# Designing a nanobody against a GAF domain-containing protein

Target, a GAF domain-containing protein: MMHDYQAMIDQLRESLNVDFIGLAMPSDLILQTDIHWRYVSGETNERYKKIELKKGKGVAGIVIKTGRDWIELDIESSSLQTHLFDFPIIRFEKLTNFIAVPLWKYNKVAAVLLIGNRSKRPFTLTMHEQLKTSIEQGLGAFYRKDVINSVKA

Starting nanobody, numbered sequentially along the chain: QVQLVESGGGLVQAGGSLRLSCAASERIDDFQVMGWFRQAPGKEREFVAAIRIVLDITDYADSVKGRFTISRDNNKNTISLQMNSLKPEDTAVYYCAAQDDLRYPLREEYYDHWGQGTQVTVSS

Structure prediction before any mutation:
């Protein structure tokens, strides 16, 4: 069965009531590199198509490298605002907040799901929980992998 | 259990300096964010400074910018807060905190691990 990721993120954007969703994937899953925004919803232009990232670069590349959620409730209030050159998706879509999460396949981070808004009001902590609930069972062929790295007893 | 232990607090006259340190029971490279918060008597705990480890990006509260510097010491497995030009309004208990995930560093709700705090008192 083929998955319609465009339809999935369009429905997710509506249900979460956010301005933008992007789904980034590496072209080479084994090396986790040559990362592109494969599907977007609520985009304001087509510049996302020109973004190509290496592992560890940009929002998607950093999430692929760390395997961890990245939450920016209010970009304008943090020092990230002065580093936006390094984060073209934020710059091109004029995001004022975002949550980016890894998605797994074959025991590797195989996609990054980003949600974001353009309003001056920051995200609330509730938005992160709503996103996690919405994708608890995964997204298409990708799965969420719970990270229990803070408990080592 | 992750443990964070602050040190370096004390009494200092206005205009003076103090250096706080935070030792962690885990390697600091295992955290995505480390930071400092403070709480004066009768007030809410407030953000002071943080470092996003992977990005090597630091954040400071407006009230401490230019006076406080957060840094890490990989050899000692600590982070430090150098506090210069101290003012009576800097008087508070200072807490070290850490995030396991790369989360928004200005909100205490995202920090997973907390120290017990160290008192800083700045006399006028």
């Amino acid at each position: 069965m083929m998955h319609d990721y465009q339809a999935m993120i369009d429905q997710l954007r509506e249900s979460l009531n956010v301005d933008f969703i992007g789904l980034a994937m590496p072209s080479d899953l084994i090396l986790q590199t040559d990362i592109h925004w494969r599907y977007v919803s609520g985009e304001t232009n087509e510049r996302y198509k020109k973004i190509e990232l290496k592992k560890g670069k940009g929002v998607a590349g950093i999430v692929i490298k760390t395997g961890r959620d990245w939450i920016e409730l209010d970009i304008e209030s943090s020092s990230l605002q002065t580093h936006l050159f390094d984060f073209p998706i934020i710059r091109f879509e004029k995001l004022t907040n975002f949550i980016a999460v890894p998605l797994w396949k074959y025991n590797k981070v195989a996609a990054v799901l980003l949600i974001g808004n353009r309003s001056k009001r920051p995200f609330t902590l509730t938005m992160h929980e709503q996103l996690k609930t919405s994708i608890e069972q995964g997204l298409g062929a990708f799965y969420r992998k719970d990270v229990i790295n803070s408990v080592k007893a | 259990q992750v443990q964070l232990v602050e040190s370096g607090g004390g009494l200092v006259q206005a205009g003076g300096s103090l250096r706080l340190s935070c030792a962690a029971s885990e390697r600091i490279d295992d955290f995505q964010v480390m930071g400092w918060f403070r709480q004066a008597p009768g007030k809410e705990r407030e953000f002071v400074a943080a470092i996003r480890i992977v990005l090597d990006i630091t954040d400071y509260a407006d009230s401490v910018k230019g006076r406080f510097t957060i840094s890490r010491d990989n050899n000692k497995n600590t982070i430090s807060l150098q506090m210069n030009s101290l003012k009576p309004e800097d008087t508070a208990v200072y807490y070290c905190a850490a995030q396991d995930d790369l989360r928004y560093p200005l909100r205490e709700e995202y920090y997973d691990h907390w120290g017990q705090g160290t008192q800083v008192t700045v006399s006028s």

Nothing here was measured; every structure and every effect on binding is a computed prediction.

## Target Arg68 and the CDR2 contacts

The Gln32Gly/Ile57Leu variant was predicted to bind far more tightly than the starting design and became the reference, the best design so far and the basis for further swaps. In CDR1, Gln32 had rested against target Arg68. Glycine gave up most of that contact, but the backbone of binder Asp30 gained a hydrogen bond to the arginine, perhaps because space had opened. In CDR2, Leu57 met target Ser79 and His83 as isoleucine had. Neither swap was tested alone.

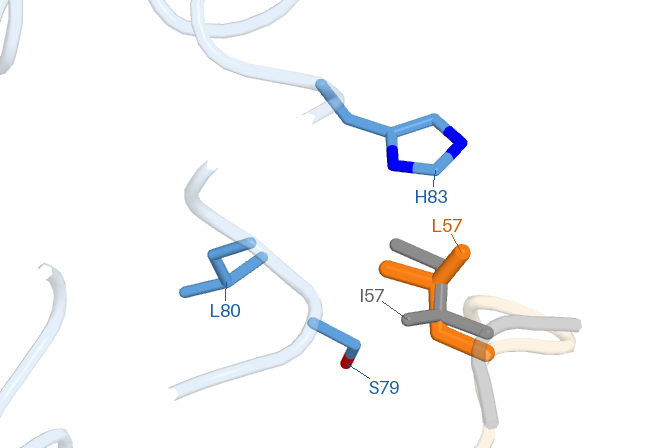
Ile57Leu, with the old side chain in gray, the new one in orange, and target Ser79, Leu80 and His83 in blue. Here and below, any dashes link polar atoms that lie close in one sampled model; the discussion ignores those that don't recur across predictions.

The binder next received Asp29Thr/Leu102Pro, and the predicted outcome was a large decline in binding. The backbone of Leu102, in CDR3, had paired with that of target Asp69 and Ile71. Proline, which has no amide hydrogen to donate, lost the bond to Asp69, a plausible cause of the decline. Binder Asp29 had only grazed target Arg68, and threonine found no lasting partner. The reference stood.

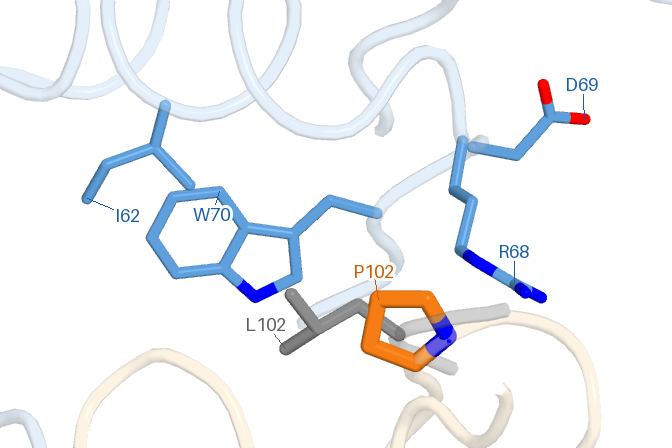
Leu102Pro beside target Ile62, Arg68, Asp69 and Trp70.

The Arg52Lys/Tyr110Phe variant, modelled with the target, appeared to be a much weaker binder and was dropped. Lys52 preserved the salt bridge to target Glu72 and exchanged packing against Leu80 for hydrogen bonds to Ser78 and Ser79. The ring at binder position 110 moved from target Ile71 to Leu73, while binder Tyr104 and Arg107 lost some packing. These mixed changes did not clearly explain so large a decline.

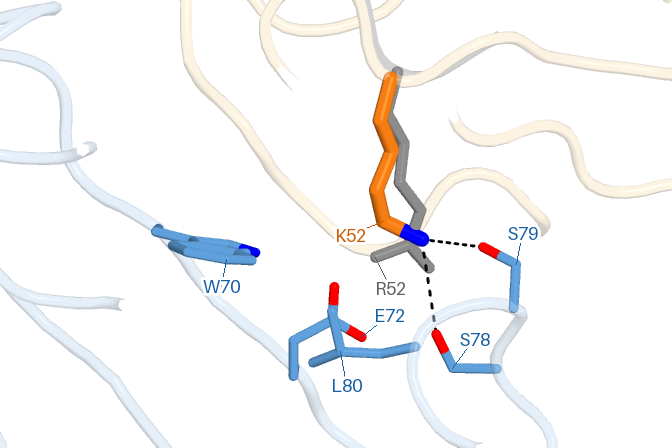
Arg52Lys among target Trp70, Glu72, Ser78, Ser79 and Leu80.

## The nonpolar surface around target Trp70

With Leu55Ile/Tyr110Asn, predicted binding was far looser than for the reference, which was retained. Binder Leu55 had lain against target Ile62 and Trp70, and Tyr110 against target Ile71. The variant could not be placed reliably, so its contacts were unknown. Isoleucine branches nearer the backbone and asparagine is small and polar, so either might have spoiled a nonpolar fit.

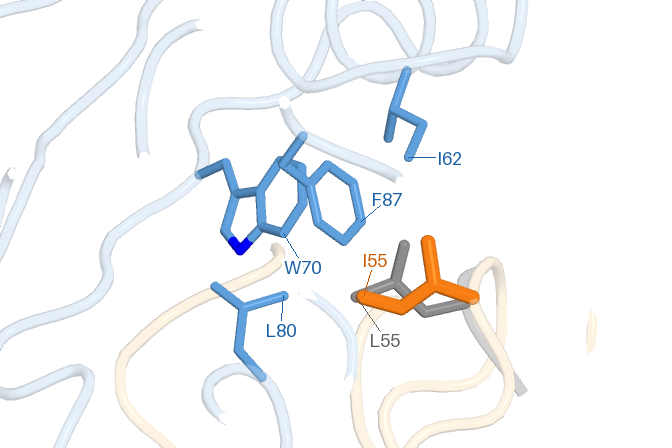
Leu55Ile with target Ile62, Trp70, Leu80 and Phe87.

The swaps Phe31Gln/Leu55Trp brought a steep decline in predicted binding and were discarded. No dependable model of the complex emerged. Tryptophan may have been too bulky for leucine's place beside target Ile62 and Trp70. Binder Phe31 had scarcely reached target Arg68, although its ring might have supported the shape of CDR1.

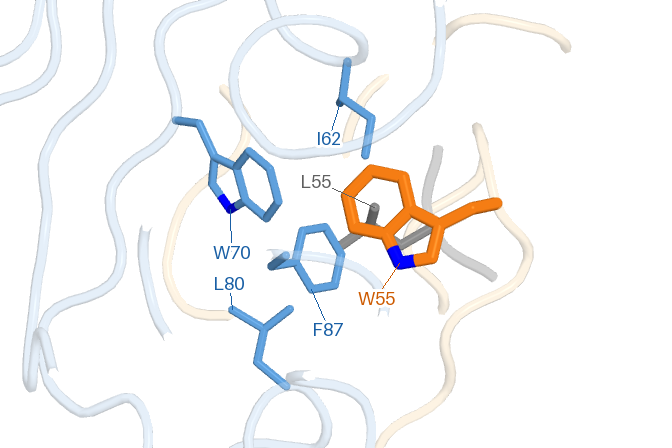
Leu55Trp with target Ile62, Trp70, Leu80 and Phe87.

In modelling, Leu102Tyr/Tyr104Gly seemed a far weaker binder and was set aside. Binder Leu102 had touched target Trp70, while Tyr104 had covered target Ile71, Glu72 and Leu73 and bonded to the Ile71 backbone. The variant had no well-defined position on the target. Glycine removed a ring and probably loosened the loop, and tyrosine may have crowded position 102.

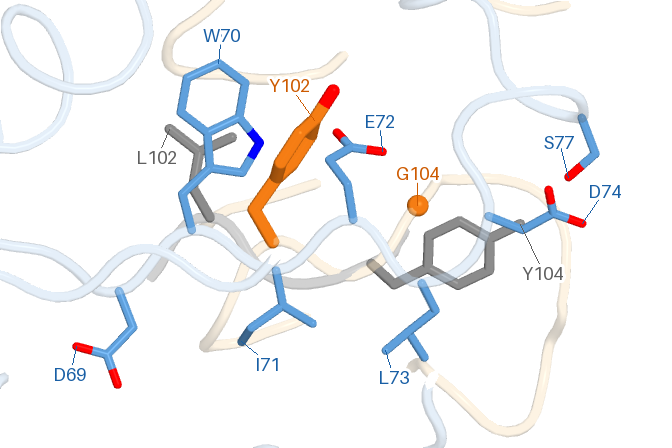
Leu102Tyr/Tyr104Gly along target Asp69 to Asp74, with Ser77.

## The flanking residues of CDR2 and CDR3

The Leu57Asp/Thr58Leu variant was expected to bind much more loosely than the reference and was not kept. Its placement was uncertain. Binder Leu57 had leaned on target Ser79 and His83, where a short, charged aspartate would plausibly be costly to shield from water. Binder Thr58 had made only glancing contact with target Ser79.

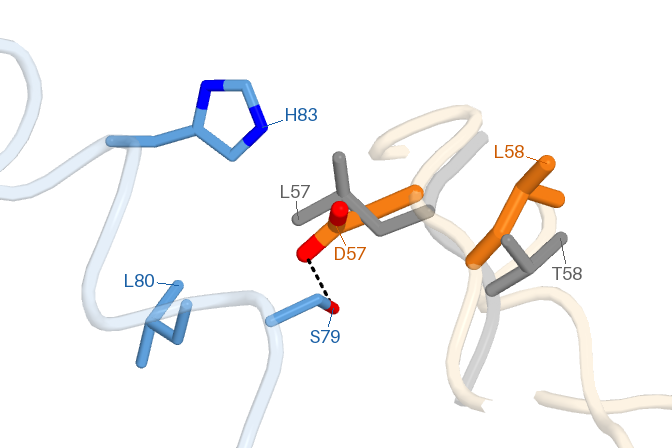
Leu57Asp/Thr58Leu near target Ser79, Leu80 and His83.

The binder was then changed by Val54Arg/Asp101Gly, and computed binding fell sharply, leaving the reference in place. Val54 had sat against target Thr66, which arginine hardly touched. Gly101 lost the aspartate's hydrogen bond to the backbone of target Asp69, and binder Leu102 lost its own bond to that residue. Asp101 may therefore have steadied the backbone pairing despite lying near a like charge.

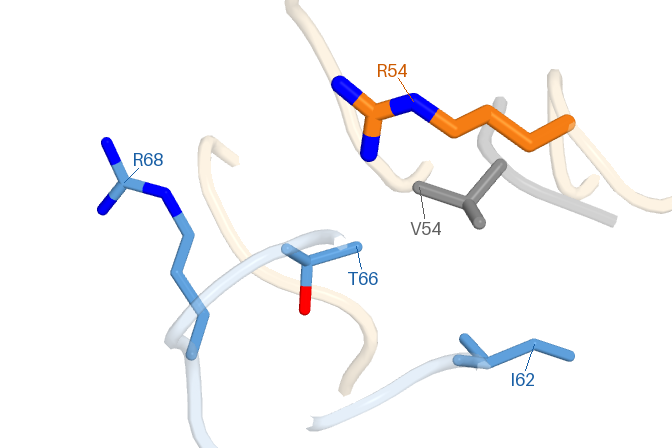
Val54Arg near target Ile62, Thr66 and Arg68.

Modelled in the complex, Val54Leu/Asp101Glu looked a much weaker binder and was rejected. Both swaps preserved chemical character while lengthening the side chain, yet no trustworthy binding arrangement was found. The earlier contacts with target Thr66 and Asp69 may have depended on short side chains, though either swap could have been responsible.

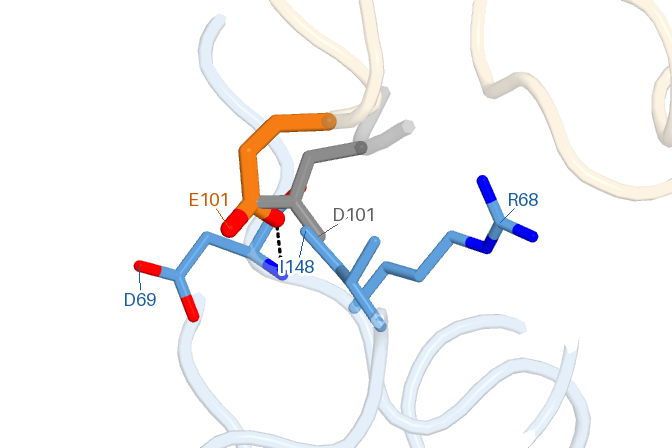
Asp101Glu near target Arg68, Asp69 and Ile148.

For Leu57Val/Arg103Ser, the prediction was far looser binding, and the reference was unchanged. Val57 still reached target His83 but no longer packed against Ser79, to which the backbone of binder Thr58 now bonded. Ser103 kept contact with target Ile71 and removed a positive charge from beside target Lys132. Any relief of repulsion was apparently outweighed, perhaps because the smaller side chains covered less surface.

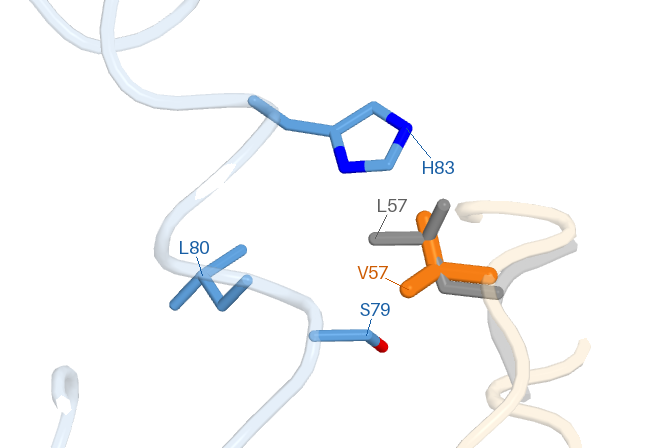
Leu57Val beside target Ser79, Leu80 and His83.

## The target strand at Ile71 and its surroundings

Introducing Arg52His/Tyr104Met caused a large predicted decline, and neither swap was retained. The complex could not be modelled with confidence. Histidine, shorter than arginine and mostly neutral, was unlikely to sustain the salt bridge to target Glu72. Methionine lacked the flat ring that had lain over target Ile71, Glu72 and Leu73.

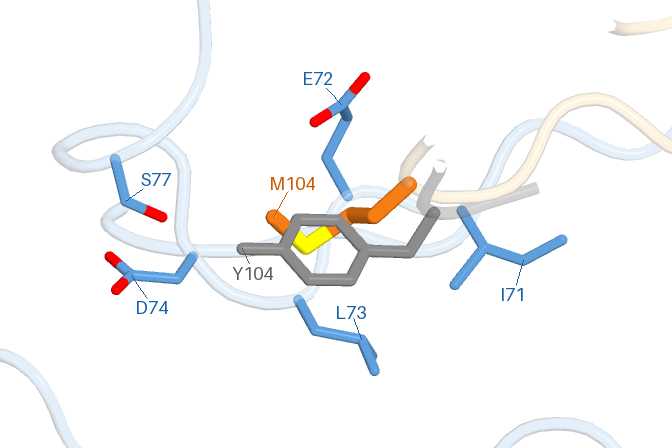
Tyr104Met along target Ile71 to Asp74, with Ser77.

The Thr58Ser/Tyr104Trp variant was modelled as a stronger binder and became the reference. Trp104 kept the backbone bond to target Ile71 and the packing against Glu72 and Leu73, while trading packing against Ile71 for Asp74 and Ser78. Ser58, like threonine, merely brushed target Ser79. The broader ring was thus the likelier source of the gain, although its effect was not isolated.

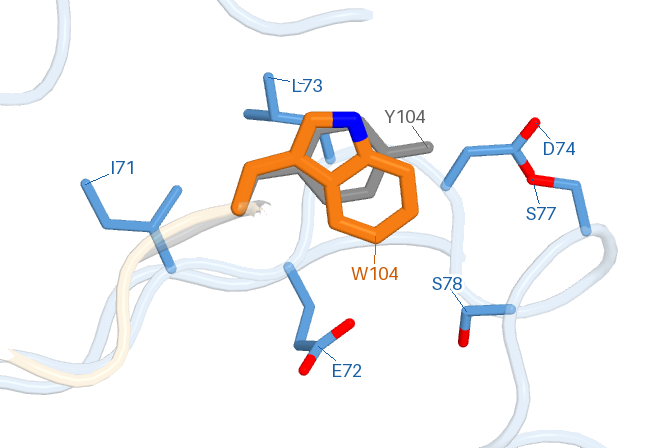
Tyr104Trp along target Ile71 to Asp74, with Ser77 and Ser78.

Gly32Phe/Leu57Ile was predicted to bind far more loosely than this new reference and was dropped. Leu57 had by now also been touching target Leu80, whereas isoleucine reached only Ser79 and His83. Phe32 made little contact with target Arg68, and the hydrogen bonds from binder Asp30 to target Arg68 and from binder Asp101 to target Asp69 disappeared. Bulk at position 32 may have displaced the neighboring loops.

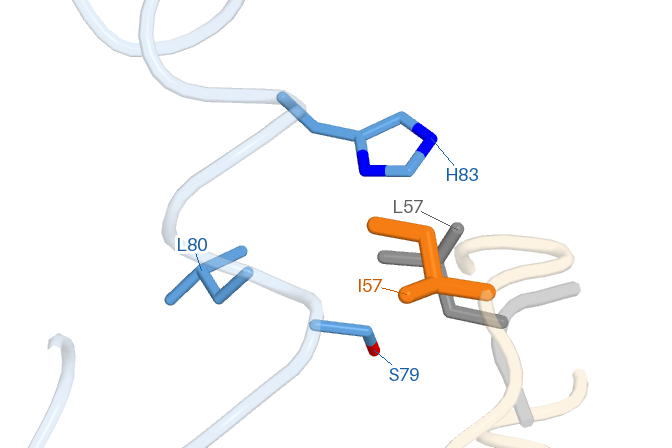
Leu57Ile beside target Ser79, Leu80 and His83.

The next change, Leu102Trp/Trp104Ile, produced a severe decline in computed binding and was not adopted. No reliable complex was obtained. Tryptophan may have overfilled leucine's site against target Trp70, as suspected earlier for tyrosine. Isoleucine at 104 could hardly have spanned the target surface from Glu72 to Ser78 as the ring had.

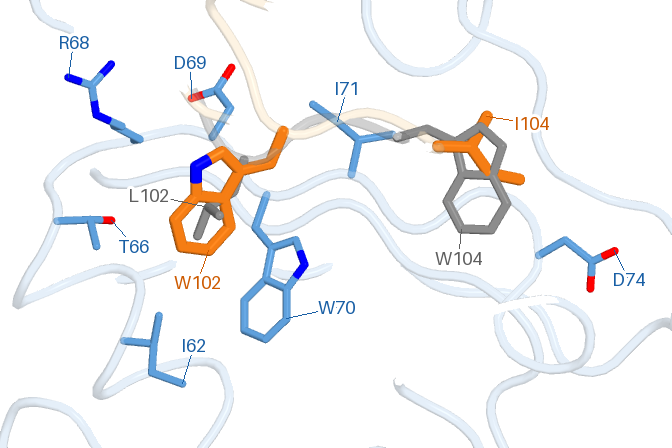
Leu102Trp/Trp104Ile with target Ile62, Thr66, Arg68 to Ile71, and Asp74.

When modelled, Asp101Glu/Leu102Asp appeared to bind much more weakly, so the reference stood. Both positions lost their hydrogen bonds to the backbone of target Asp69. Glu101 remained near that acidic residue, and Asp102 set a negative charge against target Trp70, close to Glu72. Poorer pairing and added repulsion probably outweighed new hydrogen bonds elsewhere, such as that from binder Arg103 to target His128.

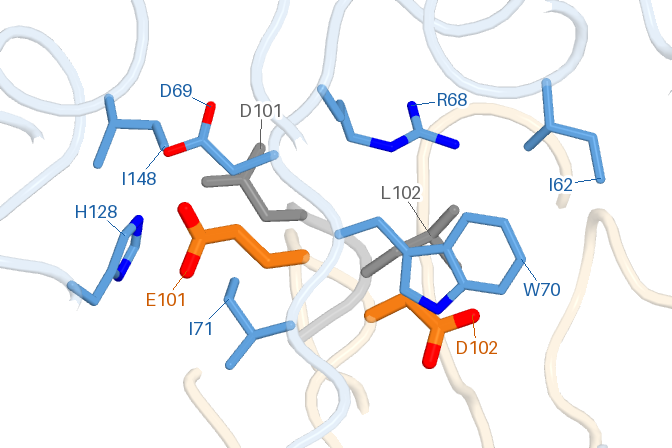
Asp101Glu/Leu102Asp with target Ile62, Arg68 to Ile71, His128 and Ile148.

## The rim around target Ser78 and Ser79

The Glu26Asn/Leu106Tyr variant was predicted to bind more tightly than the reference and replaced it. Position 26 had no persistent target contact before or after. Tyr106 just reached target Ser77 and Ser78, where leucine had made no stable contact, and the backbone of binder Asp29 gained a hydrogen bond to target Arg68. The direct contacts explained little, so the benefit may have come from adjusted loop shapes.

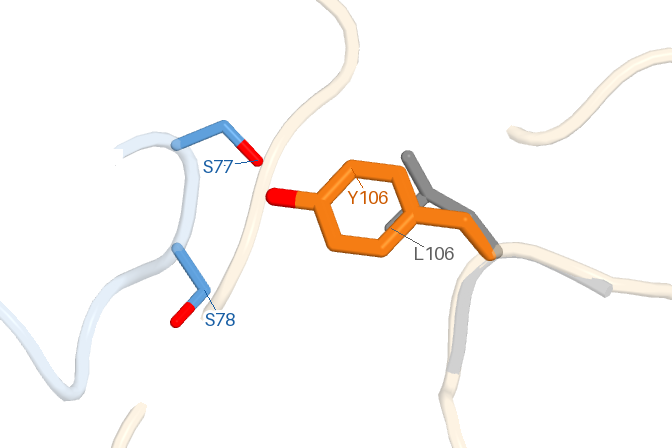
Leu106Tyr near target Ser77 and Ser78.

The binder then received Gly32Ala/Trp104Tyr; predicted binding declined greatly, and the swaps were discarded. Tyr104 kept most of tryptophan's contacts but missed target Ser78. Ala32 pressed against target Arg68, while binder Asp29 lost its bond to that arginine. Binder Asp101 also lost its bond to target Asp69, and Leu57 its contact with target Leu80. Even a methyl group at 32 may have been disruptive, though the smaller ring could also have been responsible.

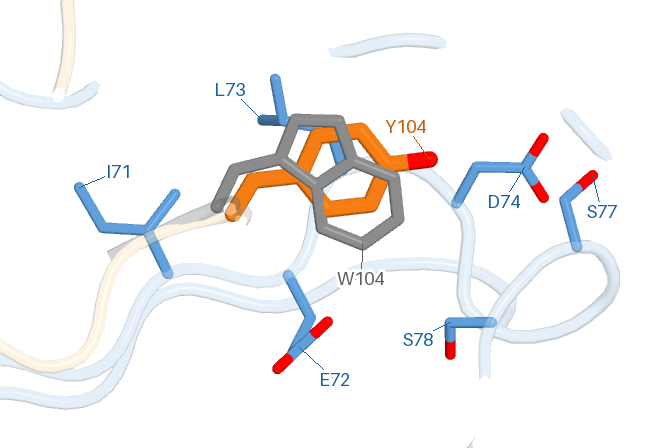
Trp104Tyr along target Ile71 to Asp74, with Ser77 and Ser78.

The modelled Arg52Ser/Leu57Gln variant seemed a far weaker binder and was not kept. Its position on the target was unresolved. Serine could not reproduce the salt bridge to target Glu72 made by Arg52, which had also hydrogen-bonded to target Ser79. Glutamine put a polar amide where leucine had fitted against target Ser79, Leu80 and His83, probably a poorer match.

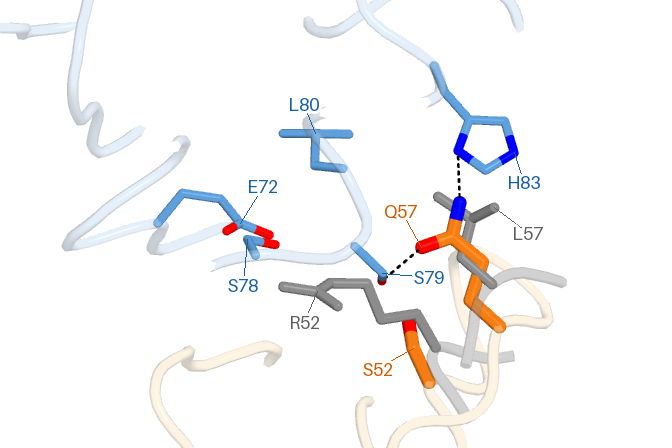
Arg52Ser/Leu57Gln with target Glu72, Ser78, Ser79, Leu80 and His83.

## The interface as a whole

The best design carried Glu26Asn/Gln32Gly/Ile57Leu/Thr58Ser/Tyr104Trp/Leu106Tyr. Its interface was modelled with confidence, and its predicted binding was far stronger than that of the starting nanobody.

Final sequence: QVQLVESGGGLVQAGGSLRLSCAASNRIDDFGVMGWFRQAPGKEREFVAAIRIVLDLSDYADSVKGRFTISRDNNKNTISLQMNSLKPEDTAVYYCAAQDDLRWPYREEYYDHWGQGTQVTVSS

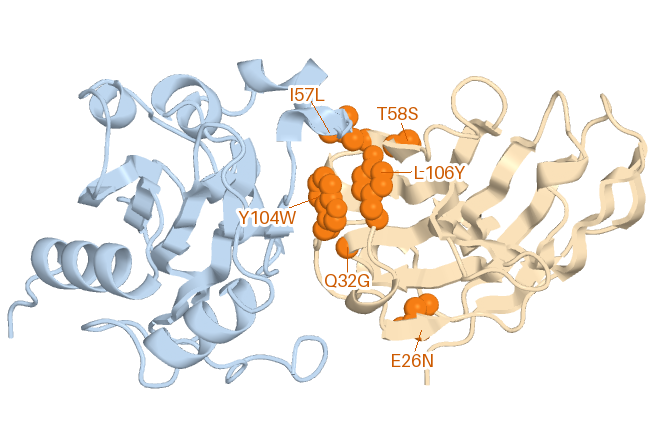
The final complex, with the target in pale blue, the binder in pale orange, and side chains that differ from the start as orange spheres.

Because the swaps came in pairs, preferences at single positions remained inferences. In CDR3, the predictions favored backbone pairing with target Asp69 and Ile71, supported by a short hydrogen-bonding aspartate at binder position 101, a medium-sized nonpolar leucine at 102 and a broad tryptophan ring at 104.

In CDR2, they favored the long, positive Arg52 opposite target Glu72, together with closely fitted aliphatic side chains: Val54 on target Thr66, Leu55 on target Ile62 and Trp70, and Leu57 on target Ser79, Leu80 and His83. Binder Asp59 hydrogen-bonded to target Ser79 but was never varied. In CDR1, they favored glycine at 32, with target Arg68 held by the backbones of binder Asp29 and Asp30 and of Asp100 from CDR3.

The changes to avoid, by these predictions, were a side chain at 32; proline, negative charge or a large ring at 102; a smaller residue at 104; polar residues at 57; and loss of arginine at 52. Even conservative swaps at 52, 54, 55, 57 and 101 occurred in variants with much weaker predicted binding, suggesting that this target favored the right length and branching as well as the right chemical class.